The target was UPF0102 protein A2570_01240 from the Parcubacteria group, or possibly one domain of it. Its binding site consisted of a helical face with neighbouring loops and a stretch of strand.

Target sequence: MISETGKIGEGLAVDYLKSEGFKILEKNFRTKFGELDIVCKKGKLLVFVEVKAAVSGPLTHDCKSVGNEVFQPEQHFTKQKITRLKRAAEIFLIKNKLPSDTEQRLDLAALDLDEEKKLLNLRYYENVTG

The starting binder was an antibody Fv: VH: QVQLQQPGTDLVKPGASVKLSCKASGYKFGFWELHWVKQRPGQGLEWIGNIDFSLGHINQNEKFKNKATLTVDKSSSTAYMHLSSLTSEDSAVYYCAIFRLLIFYWGQGTTLTVSS VL: DIVMTQSQKFMSTSVGDRVSVTCKASQNSDSFVAWYQQKPGQSPKALIYSDDFQYSGVPDRFTGSGSGTDFTLTISDVQSEDLTEYFCEQAGDDSYTFGGGTKLEIK

A model of the two together, with the target as the first chain:
Amino acid sequence: MISETGKIGEGLAVDYLKSEGFKILEKNFRTKFGELDIVCKKGKLLVFVEVKAAVSGPLTHDCKSVGNEVFQPEQHFTKQKITRLKRAAEIFLIKNKLPSDTEQRLDLAALDLDEEKKLLNLRYYENVTG
Amino acid sequence: QVQLQQPGTDLVKPGASVKLSCKASGYKFGFWELHWVKQRPGQGLEWIGNIDFSLGHINQNEKFKNKATLTVDKSSSTAYMHLSSLTSEDSAVYYCAIFRLLIFYWGQGTTLTVSS
Amino acid sequence: DIVMTQSQKFMSTSVGDRVSVTCKASQNSDSFVAWYQQKPGQSPKALIYSDDFQYSGVPDRFTGSGSGTDFTLTISDVQSEDLTEYFCEQAGDDSYTFGGGTKLEIK
Repeated sequence: MISETGKIGEGLAVDYLKSEGFKILEKNFRTKFGELDIVCKKGKLLVFVEVKAAVSGPLTHDCKSVGNEVFQPEQHFTKQKITRLKRAAEIFLIKNKLPSDTEQRLDLAALDLDEEKKLLNLRYYENVTG
Repeated sequence: QVQLQQPGTDLVKPGASVKLSCKASGYKFGFWELHWVKQRPGQGLEWIGNIDFSLGHINQNEKFKNKATLTVDKSSSTAYMHLSSLTSEDSAVYYCAIFRLLIFYWGQGTTLTVSS
Repeated sequence: DIVMTQSQKFMSTSVGDRVSVTCKASQNSDSFVAWYQQKPGQSPKALIYSDDFQYSGVPDRFTGSGSGTDFTLTISDVQSEDLTEYFCEQAGDDSYTFGGGTKLEIK
């Protein structure tokens, strides 16, 4: 179940991706291995975007962090998380009859929201698996 | 589409070491894992391990922890498996494979014979 | 780590029969099982991922099923070219395991 903060964050991430020239293919694609937040493409490149959004309080306005902690992309993508996201992506490829040599990438959109759920900051990390 | 090229045979003496290679083409490494699988004559398949191209993570079957060392050369799209202290029990076909579309895509295998 | 066991190394059948190859996981992982066919001197060929996906070029007579720890590959209307070896495979988070194999032989 997606929280209100998570739903708002996904919408903002979609807006960002569209402004950067991506075509949105799917949102919240559920599989037995987990959920893909946003599936999009730019040209022939298929991109799976993980979205992390958090509400920042007054004490964190001076920090570039998600919520009340300093965000490090490596902490979000554990070995197990990456494996499960890769497998969920494979189900997307199969269901869409995409070939085994499809070029693909996993990205992260980290969003800080204010207490009114408005965007304070968006940090976008390309190719977090290498 | 995706192709894995392995040498067909290798003959080595007991106690020696060997470095098996697997060259991949028709895809980009960054998101894929390269796997190695052993098959002794008339026997089943044993997963040896894999190496994650992007972050360098290695998962390995405990049985092979002290037998096999996995490496990848990103620039040549080639994976290597170094087998040490060879015995006759190491005589087998060794496959490299890529896990894609939820299945393994297999190389043709290298037949390793360890014999005096 | 999950051990995949194919308890029968050999199974006898006849052309036209229905045969089921079984595979048992050592624990419930909520994983699904892939099935491979291997003919002598050849690399394994993927048949089915669980009961969800049948790969291109695989005859409709091959079906997969199972839940929990018990998984089955069923071949209906066995053909002579099906009299070969079958392996199950399970993909865990950080390990991959194969069953020991089952050879189908003519009765």

Binder residues carry the prefix H: (heavy chain) or L: (light chain), while target residues have none, and numbering is sequential along each chain. All structures and binding effects came from computation, not from measurement.

The helical face presented basic Lys79, Arg84, Lys86 and Arg87, acidic Glu90, and nonpolar Ile82, Ile91, Leu93 and Ile94. Nearby lay Lys32, Phe33, Thr129 and the segment from Leu98 to Leu106. Each candidate was built on and compared with the baseline, the best design so far, and its replacements were kept only if it became the new baseline.

The first candidate had methionine in place of H:Phe31 and proline in place of H:Arg100. Scoring suggested poorer binding. Methionine kept much of the old packing, but proline only grazed Glu90, whereas arginine had formed a salt bridge with it and hydrogen bonds to Ser100, Thr102 and Gln104. Neighbouring H:Leu101 also lost its packing, so proline seemed the likelier cause, though it was not tested alone.

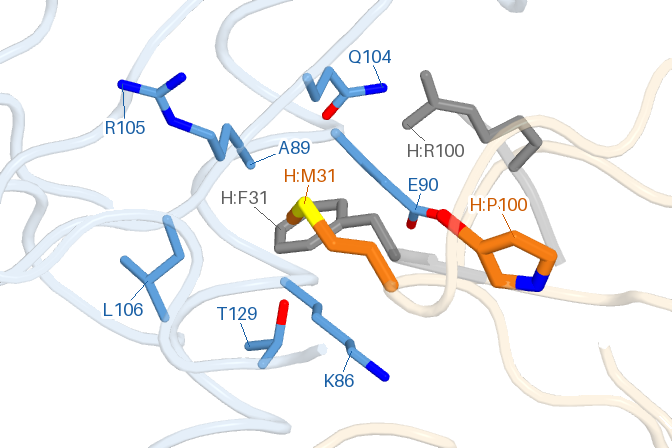
Methionine in place of H:Phe31 and proline in place of H:Arg100 near Lys86, Glu90 and Gln104, with old side chains gray, new ones orange and target residues blue. Throughout, dashed lines are the polar contacts of just the one model drawn; only those that persist from model to model count as bonds in the text.

With serine in place of H:Asn59 and aspartate in place of H:Arg100, predicted affinity decreased. Serine gave up a hydrogen bond to Lys79, and aspartate set a negative charge beside Glu90. Trading attraction for repulsion probably contributed.

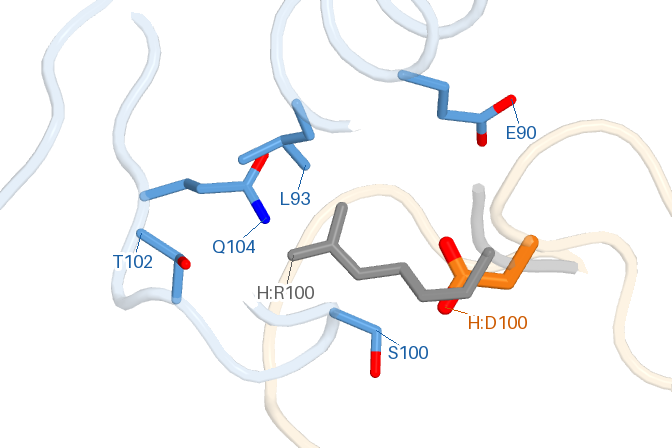
Aspartate in place of H:Arg100, with Glu90, Ser100 and Gln104.

Given leucine in place of L:Tyr55 and serine in place of L:Asp93, the candidate was expected to roughly equal the baseline in binding. The tyrosine had only brushed Ile94. The aspartate's salt bridge with Arg84 disappeared, suggesting that it was worth little, as is common for charge pairs that compete with water.

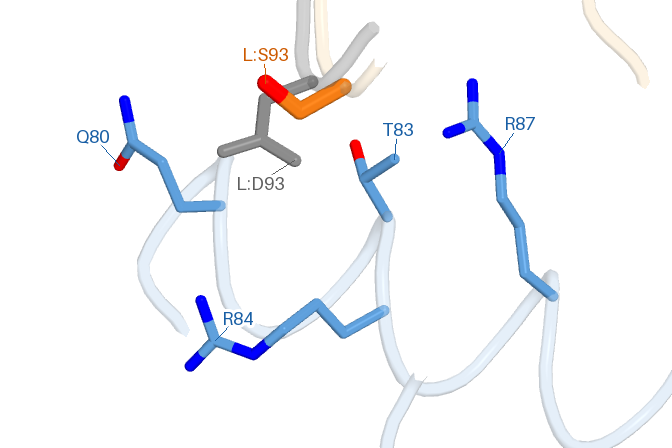
Serine in place of L:Asp93, with Thr83, Arg84 and Arg87.

Once tryptophan stood in place of H:Phe31 and valine in place of L:Phe32, the modelled interaction was strengthened. Tryptophan kept the contacts with Lys86 and Gln104, left Thr129, reached Phe48, Ala89 and Arg105, and hydrogen-bonded to Glu90. Its broader ring, which carries a hydrogen-bond donor, plausibly suited this mixed surface. Valine lay against Phe33, whereas its predecessor had met Lys32. Their effects could not be separated, and both entered the new baseline.

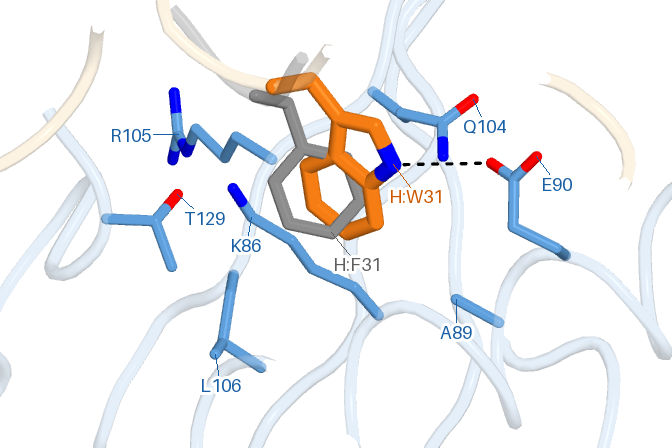
Tryptophan in place of H:Phe31, with Lys86, Glu90, Gln104 and Arg105.

Scoring leucine in place of H:Ser54 and isoleucine in place of H:Leu55 suggested better binding. Leucine exchanged a hydrogen bond to the Thr129 backbone for packing against Ile82, Lys86 and Thr129. Isoleucine settled against Lys79 and Ile82 from a position that had hardly engaged the target. Together they probably buried more nonpolar surface, including the hydrocarbon stems of the lysines. This candidate became the baseline.

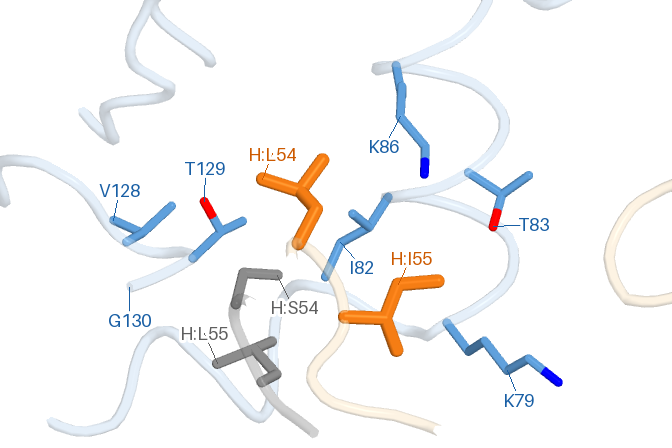
Leucine in place of H:Ser54 and isoleucine in place of H:Leu55, with Lys79, Ile82, Lys86 and Thr129.

With tyrosine in place of H:Leu101 and glutamine in place of L:Gly92, computed affinity decreased sharply. Tyrosine added hydrogen bonds to the backbones of Leu98 and Ser100 but no longer packed against Glu90 or Leu93. Glutamine lost the bond that the glycine backbone had made to Arg87. The new polar contacts apparently could not repay these losses.

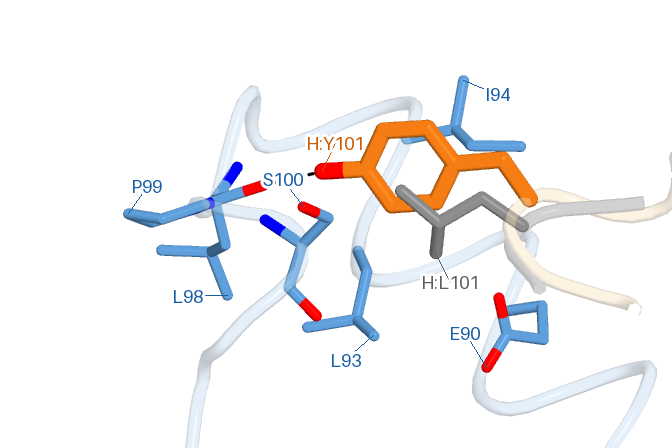
Tyrosine in place of H:Leu101, with Glu90, Leu93, Ile94 and Ser100.

Given arginine in place of H:Leu54, the candidate was expected to fall far short of the baseline in binding. Arginine rested on Gly130, abandoning Ile82, Lys86 and Thr129, and H:Trp31 and H:Trp32 lost their hydrogen bonds to the target backbone. A long cation probably fitted poorly on a nonpolar patch bordered by lysines.

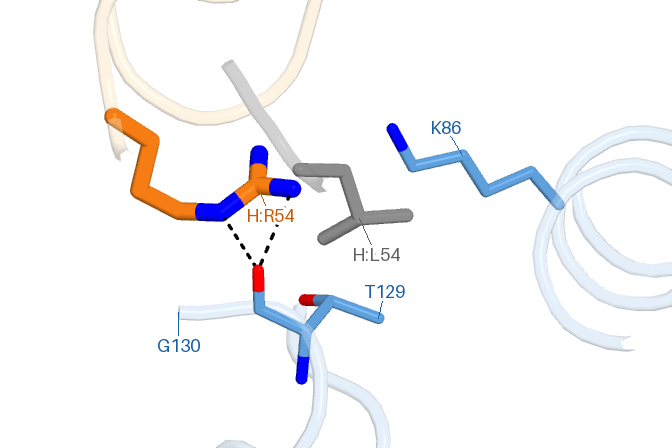
Arginine in place of H:Leu54, with Lys86, Thr129 and Gly130, the old binder overlaid on the new pose.

Once lysine stood in place of H:Leu54, the predicted interaction was severely undermined. Lysine merely skimmed Asn127, and the same tryptophan hydrogen bonds vanished. Both single replacements thus pointed to the value of leucine's packing and the likely cost of positive charge near Lys86.

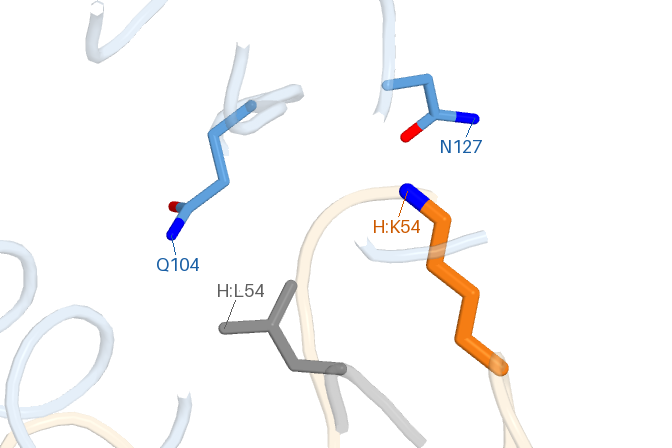
Lysine in place of H:Leu54, with Gln104 and Asn127, the old binder overlaid on the new pose.

Scoring histidine in place of H:Glu33 and lysine in place of L:Gly92 suggested much poorer binding. The glutamate had formed salt bridges with Lys86 and Arg87, and the glycine backbone had bonded to Arg87. Neither new residue held a lasting contact, and H:Asp52 also lost its bridge to Lys86. These basic target residues seemed to need their acidic and backbone partners.

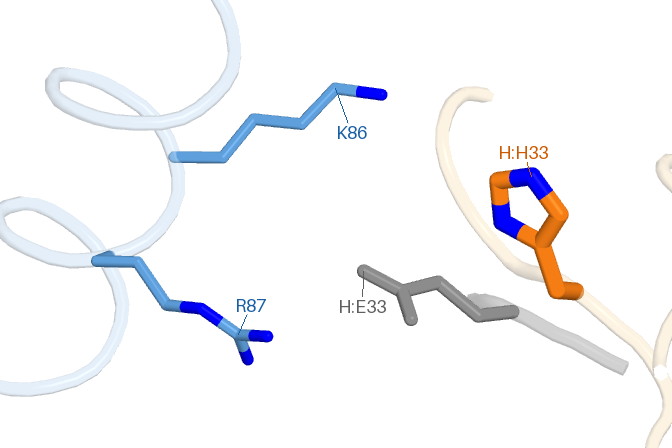
Histidine in place of H:Glu33, with Lys86 and Arg87.

With phenylalanine in place of H:Trp32 and tryptophan in place of H:Phe99, predicted affinity fell. H:Trp32 had lain against Ser100 and Asp101 and hydrogen-bonded to the Ser100 backbone. Phenylalanine, smaller and without a ring donor, kept none of this. H:Trp99 gained packing against Arg87, but the bridge from H:Glu33 to that arginine was lost, so either replacement could have done harm.

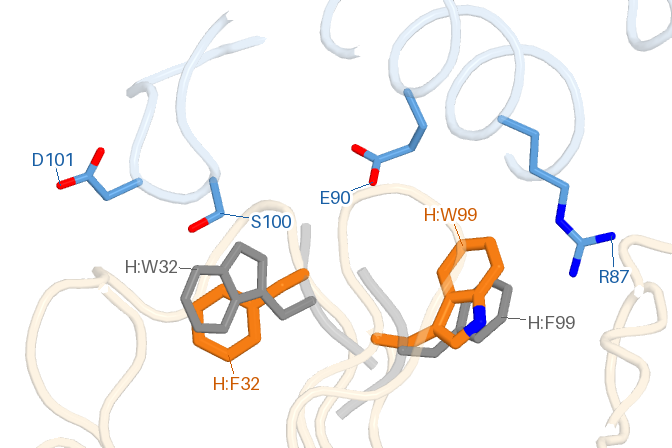
Phenylalanine in place of H:Trp32 and tryptophan in place of H:Phe99, with Arg87, Ser100 and Asp101.

Given glutamate in place of L:Asp30 and tryptophan in place of L:Val32, binding was expected to about match the baseline. Glutamate leaned on Lys32 instead of pairing with Arg84, while tryptophan kept Phe33 and added Lys32 and Ile91. Gains and losses may have cancelled, or each may have been small.

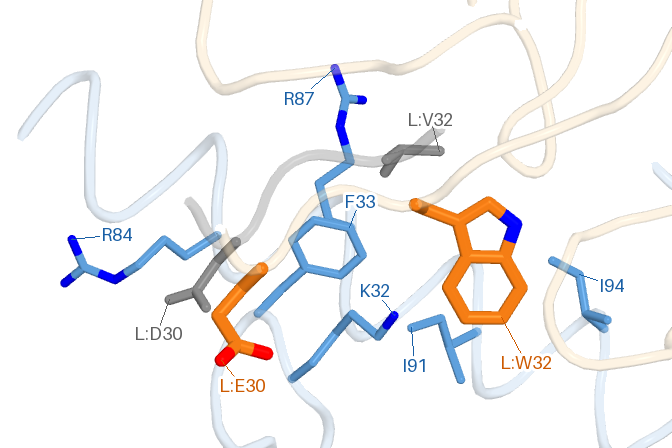
Glutamate in place of L:Asp30 and tryptophan in place of L:Val32, with Lys32, Phe33, Arg84 and Ile91.

Once tyrosine stood in place of H:Phe99 and isoleucine in place of H:Leu101, the modelled interaction was greatly weakened. Tyrosine, like phenylalanine, scarcely reached Arg87. Isoleucine retained Ile94 and Ser100 but lost the packing against Glu90 and Leu93 and the backbone hydrogen bond to Glu90. Branching closer to the backbone may have spoiled the fit, although a cost from tyrosine could not be excluded.

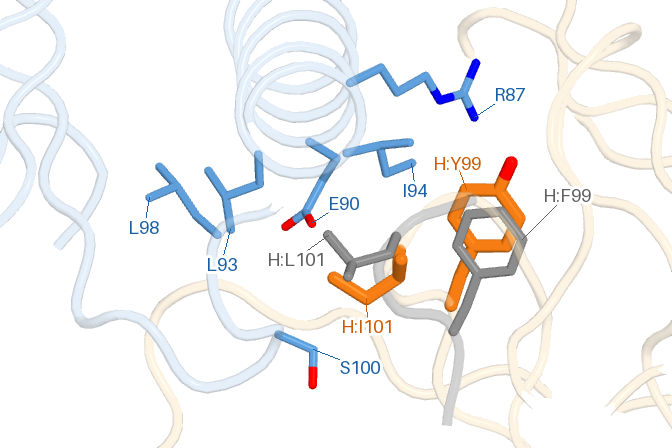
Tyrosine in place of H:Phe99 and isoleucine in place of H:Leu101, with Arg87, Glu90, Leu93 and Ile94.

Scoring tyrosine in place of H:Leu54 and lysine in place of H:Arg100 suggested far poorer binding. Tyrosine lay on Thr129 and Gly130, giving up Ile82 and Lys86. Lysine held on to Ser100 but lost the salt bridge with Glu90 and the hydrogen bond to Gln104. Charge alone apparently did not reproduce arginine's forked tip, which can serve several partners at once.

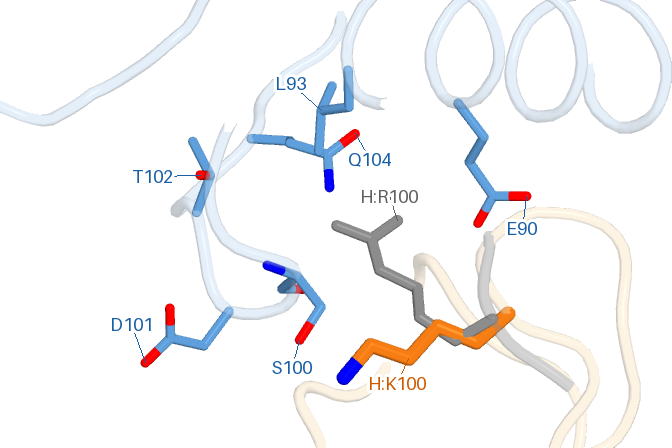
Lysine in place of H:Arg100, with Glu90, Ser100 and Gln104.

With isoleucine in place of H:Trp32, computed affinity decreased. Isoleucine found no stable partner, so the contacts with Ser100 and Asp101 were gone, and H:Trp31 lost its bond to the Gln104 backbone. This lone replacement suggested that nonpolar character was insufficient without tryptophan's reach and hydrogen bonding.

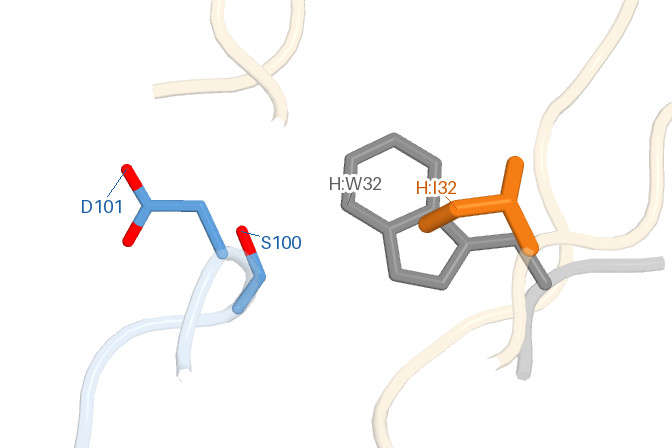
Isoleucine in place of H:Trp32, with Ser100 and Asp101.

Given aspartate in place of H:Trp32 and serine in place of H:Leu54, the candidate was expected to bind less well than the baseline. Aspartate surrendered the loop contacts and brought a like charge close to Glu90. Serine, the original residue, hydrogen-bonded to Lys86 and still met Thr129 but missed Ile82. Both changes could have contributed.

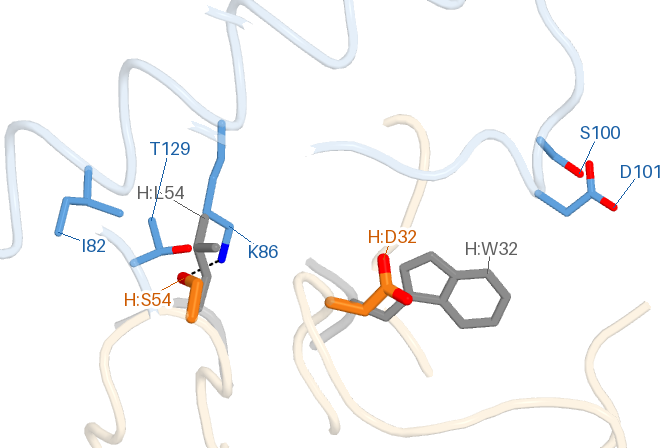
Aspartate in place of H:Trp32 and serine in place of H:Leu54, with Ile82, Lys86, Ser100 and Asp101.

Once tyrosine stood in place of H:Asn59 and leucine in place of L:Ala91, the predicted interaction was preserved at about the baseline level. Tyrosine lost the hydrogen bond to Lys79, while leucine pressed against Phe33 and Arg87 where alanine had made little contact. That gain may have been offset, since H:Trp32 also lost contacts.

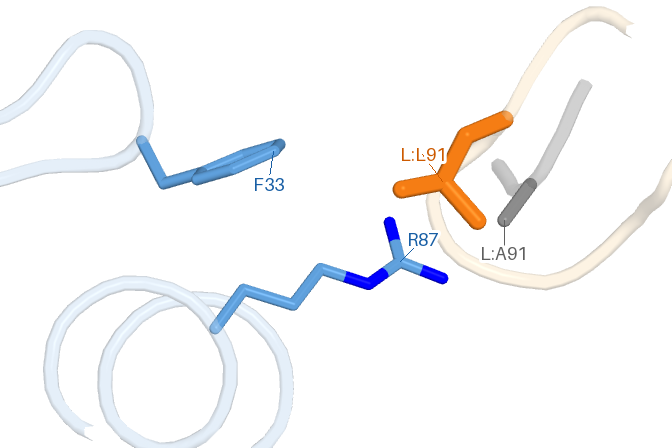
Leucine in place of L:Ala91, with Phe33 and Arg87.

Scoring valine in place of L:Asp93 suggested better binding. In this baseline the aspartate had hydrogen-bonded to Gln80. Valine instead nestled against Phe33, Thr83 and Arg84, and its backbone bonded to Arg87. The earlier candidate with serine here had gained nothing, so the benefit probably came from valine's fit more than from removing the charge. This candidate became the baseline.

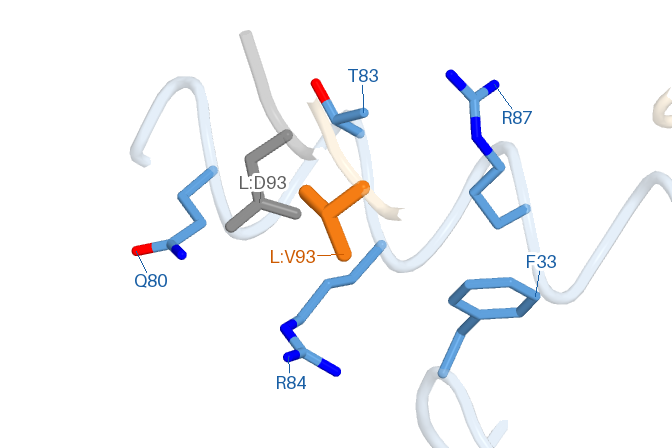
Valine in place of L:Asp93, with Phe33, Thr83, Arg84 and Arg87.

That design was the best overall and was predicted to bind far better than the start. It carried tryptophan in place of H:Phe31, leucine in place of H:Ser54, isoleucine in place of H:Leu55, valine in place of L:Phe32 and valine in place of L:Asp93.

Final sequence: VH: QVQLQQPGTDLVKPGASVKLSCKASGYKFGWWELHWVKQRPGQGLEWIGNIDFLIGHINQNEKFKNKATLTVDKSSSTAYMHLSSLTSEDSAVYYCAIFRLLIFYWGQGTTLTVSS VL: DIVMTQSQKFMSTSVGDRVSVTCKASQNSDSVVAWYQQKPGQSPKALIYSDDFQYSGVPDRFTGSGSGTDFTLTISDVQSEDLTEYFCEQAGVDSYTFGGGTKLEIK

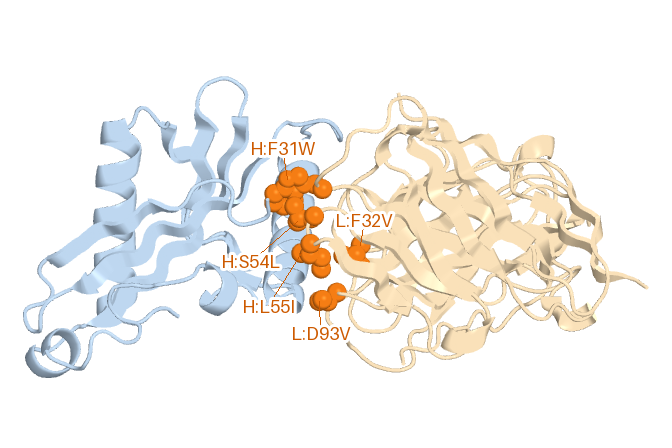
The whole final complex, with the target pale blue, the binder pale orange and side chains that differ from the start as orange spheres.

Overall, the predictions favored added nonpolar packing around a retained polar centre. That centre comprised acidic H:Glu33 and H:Asp52 facing Lys86, with H:Glu33 and the L:Gly92 backbone also holding Arg87, and H:Arg100 bonding to Ser100 and Gln104. Around it, they favored tryptophans at H:31 and H:32 for the target's strand and loop, leucine at H:101 against Glu90, Leu93 and Ile94, and medium aliphatic side chains at H:54 and H:55 over Ile82. On the light chain they favored valine at L:93 beside Phe33, while L:32 and L:91 appeared to tolerate more bulk.

The evidence was cleanest for H:Trp32, H:Leu54 and L:Val93, whose positions were varied alone. The predictions argued against positive charge at H:54 and a smaller side chain at H:32. Less certainly, because the replacements came in pairs, they also disfavored acids near Glu90, loss of H:Glu33 or H:Arg100, reshaping H:Leu101, and long side chains at L:92.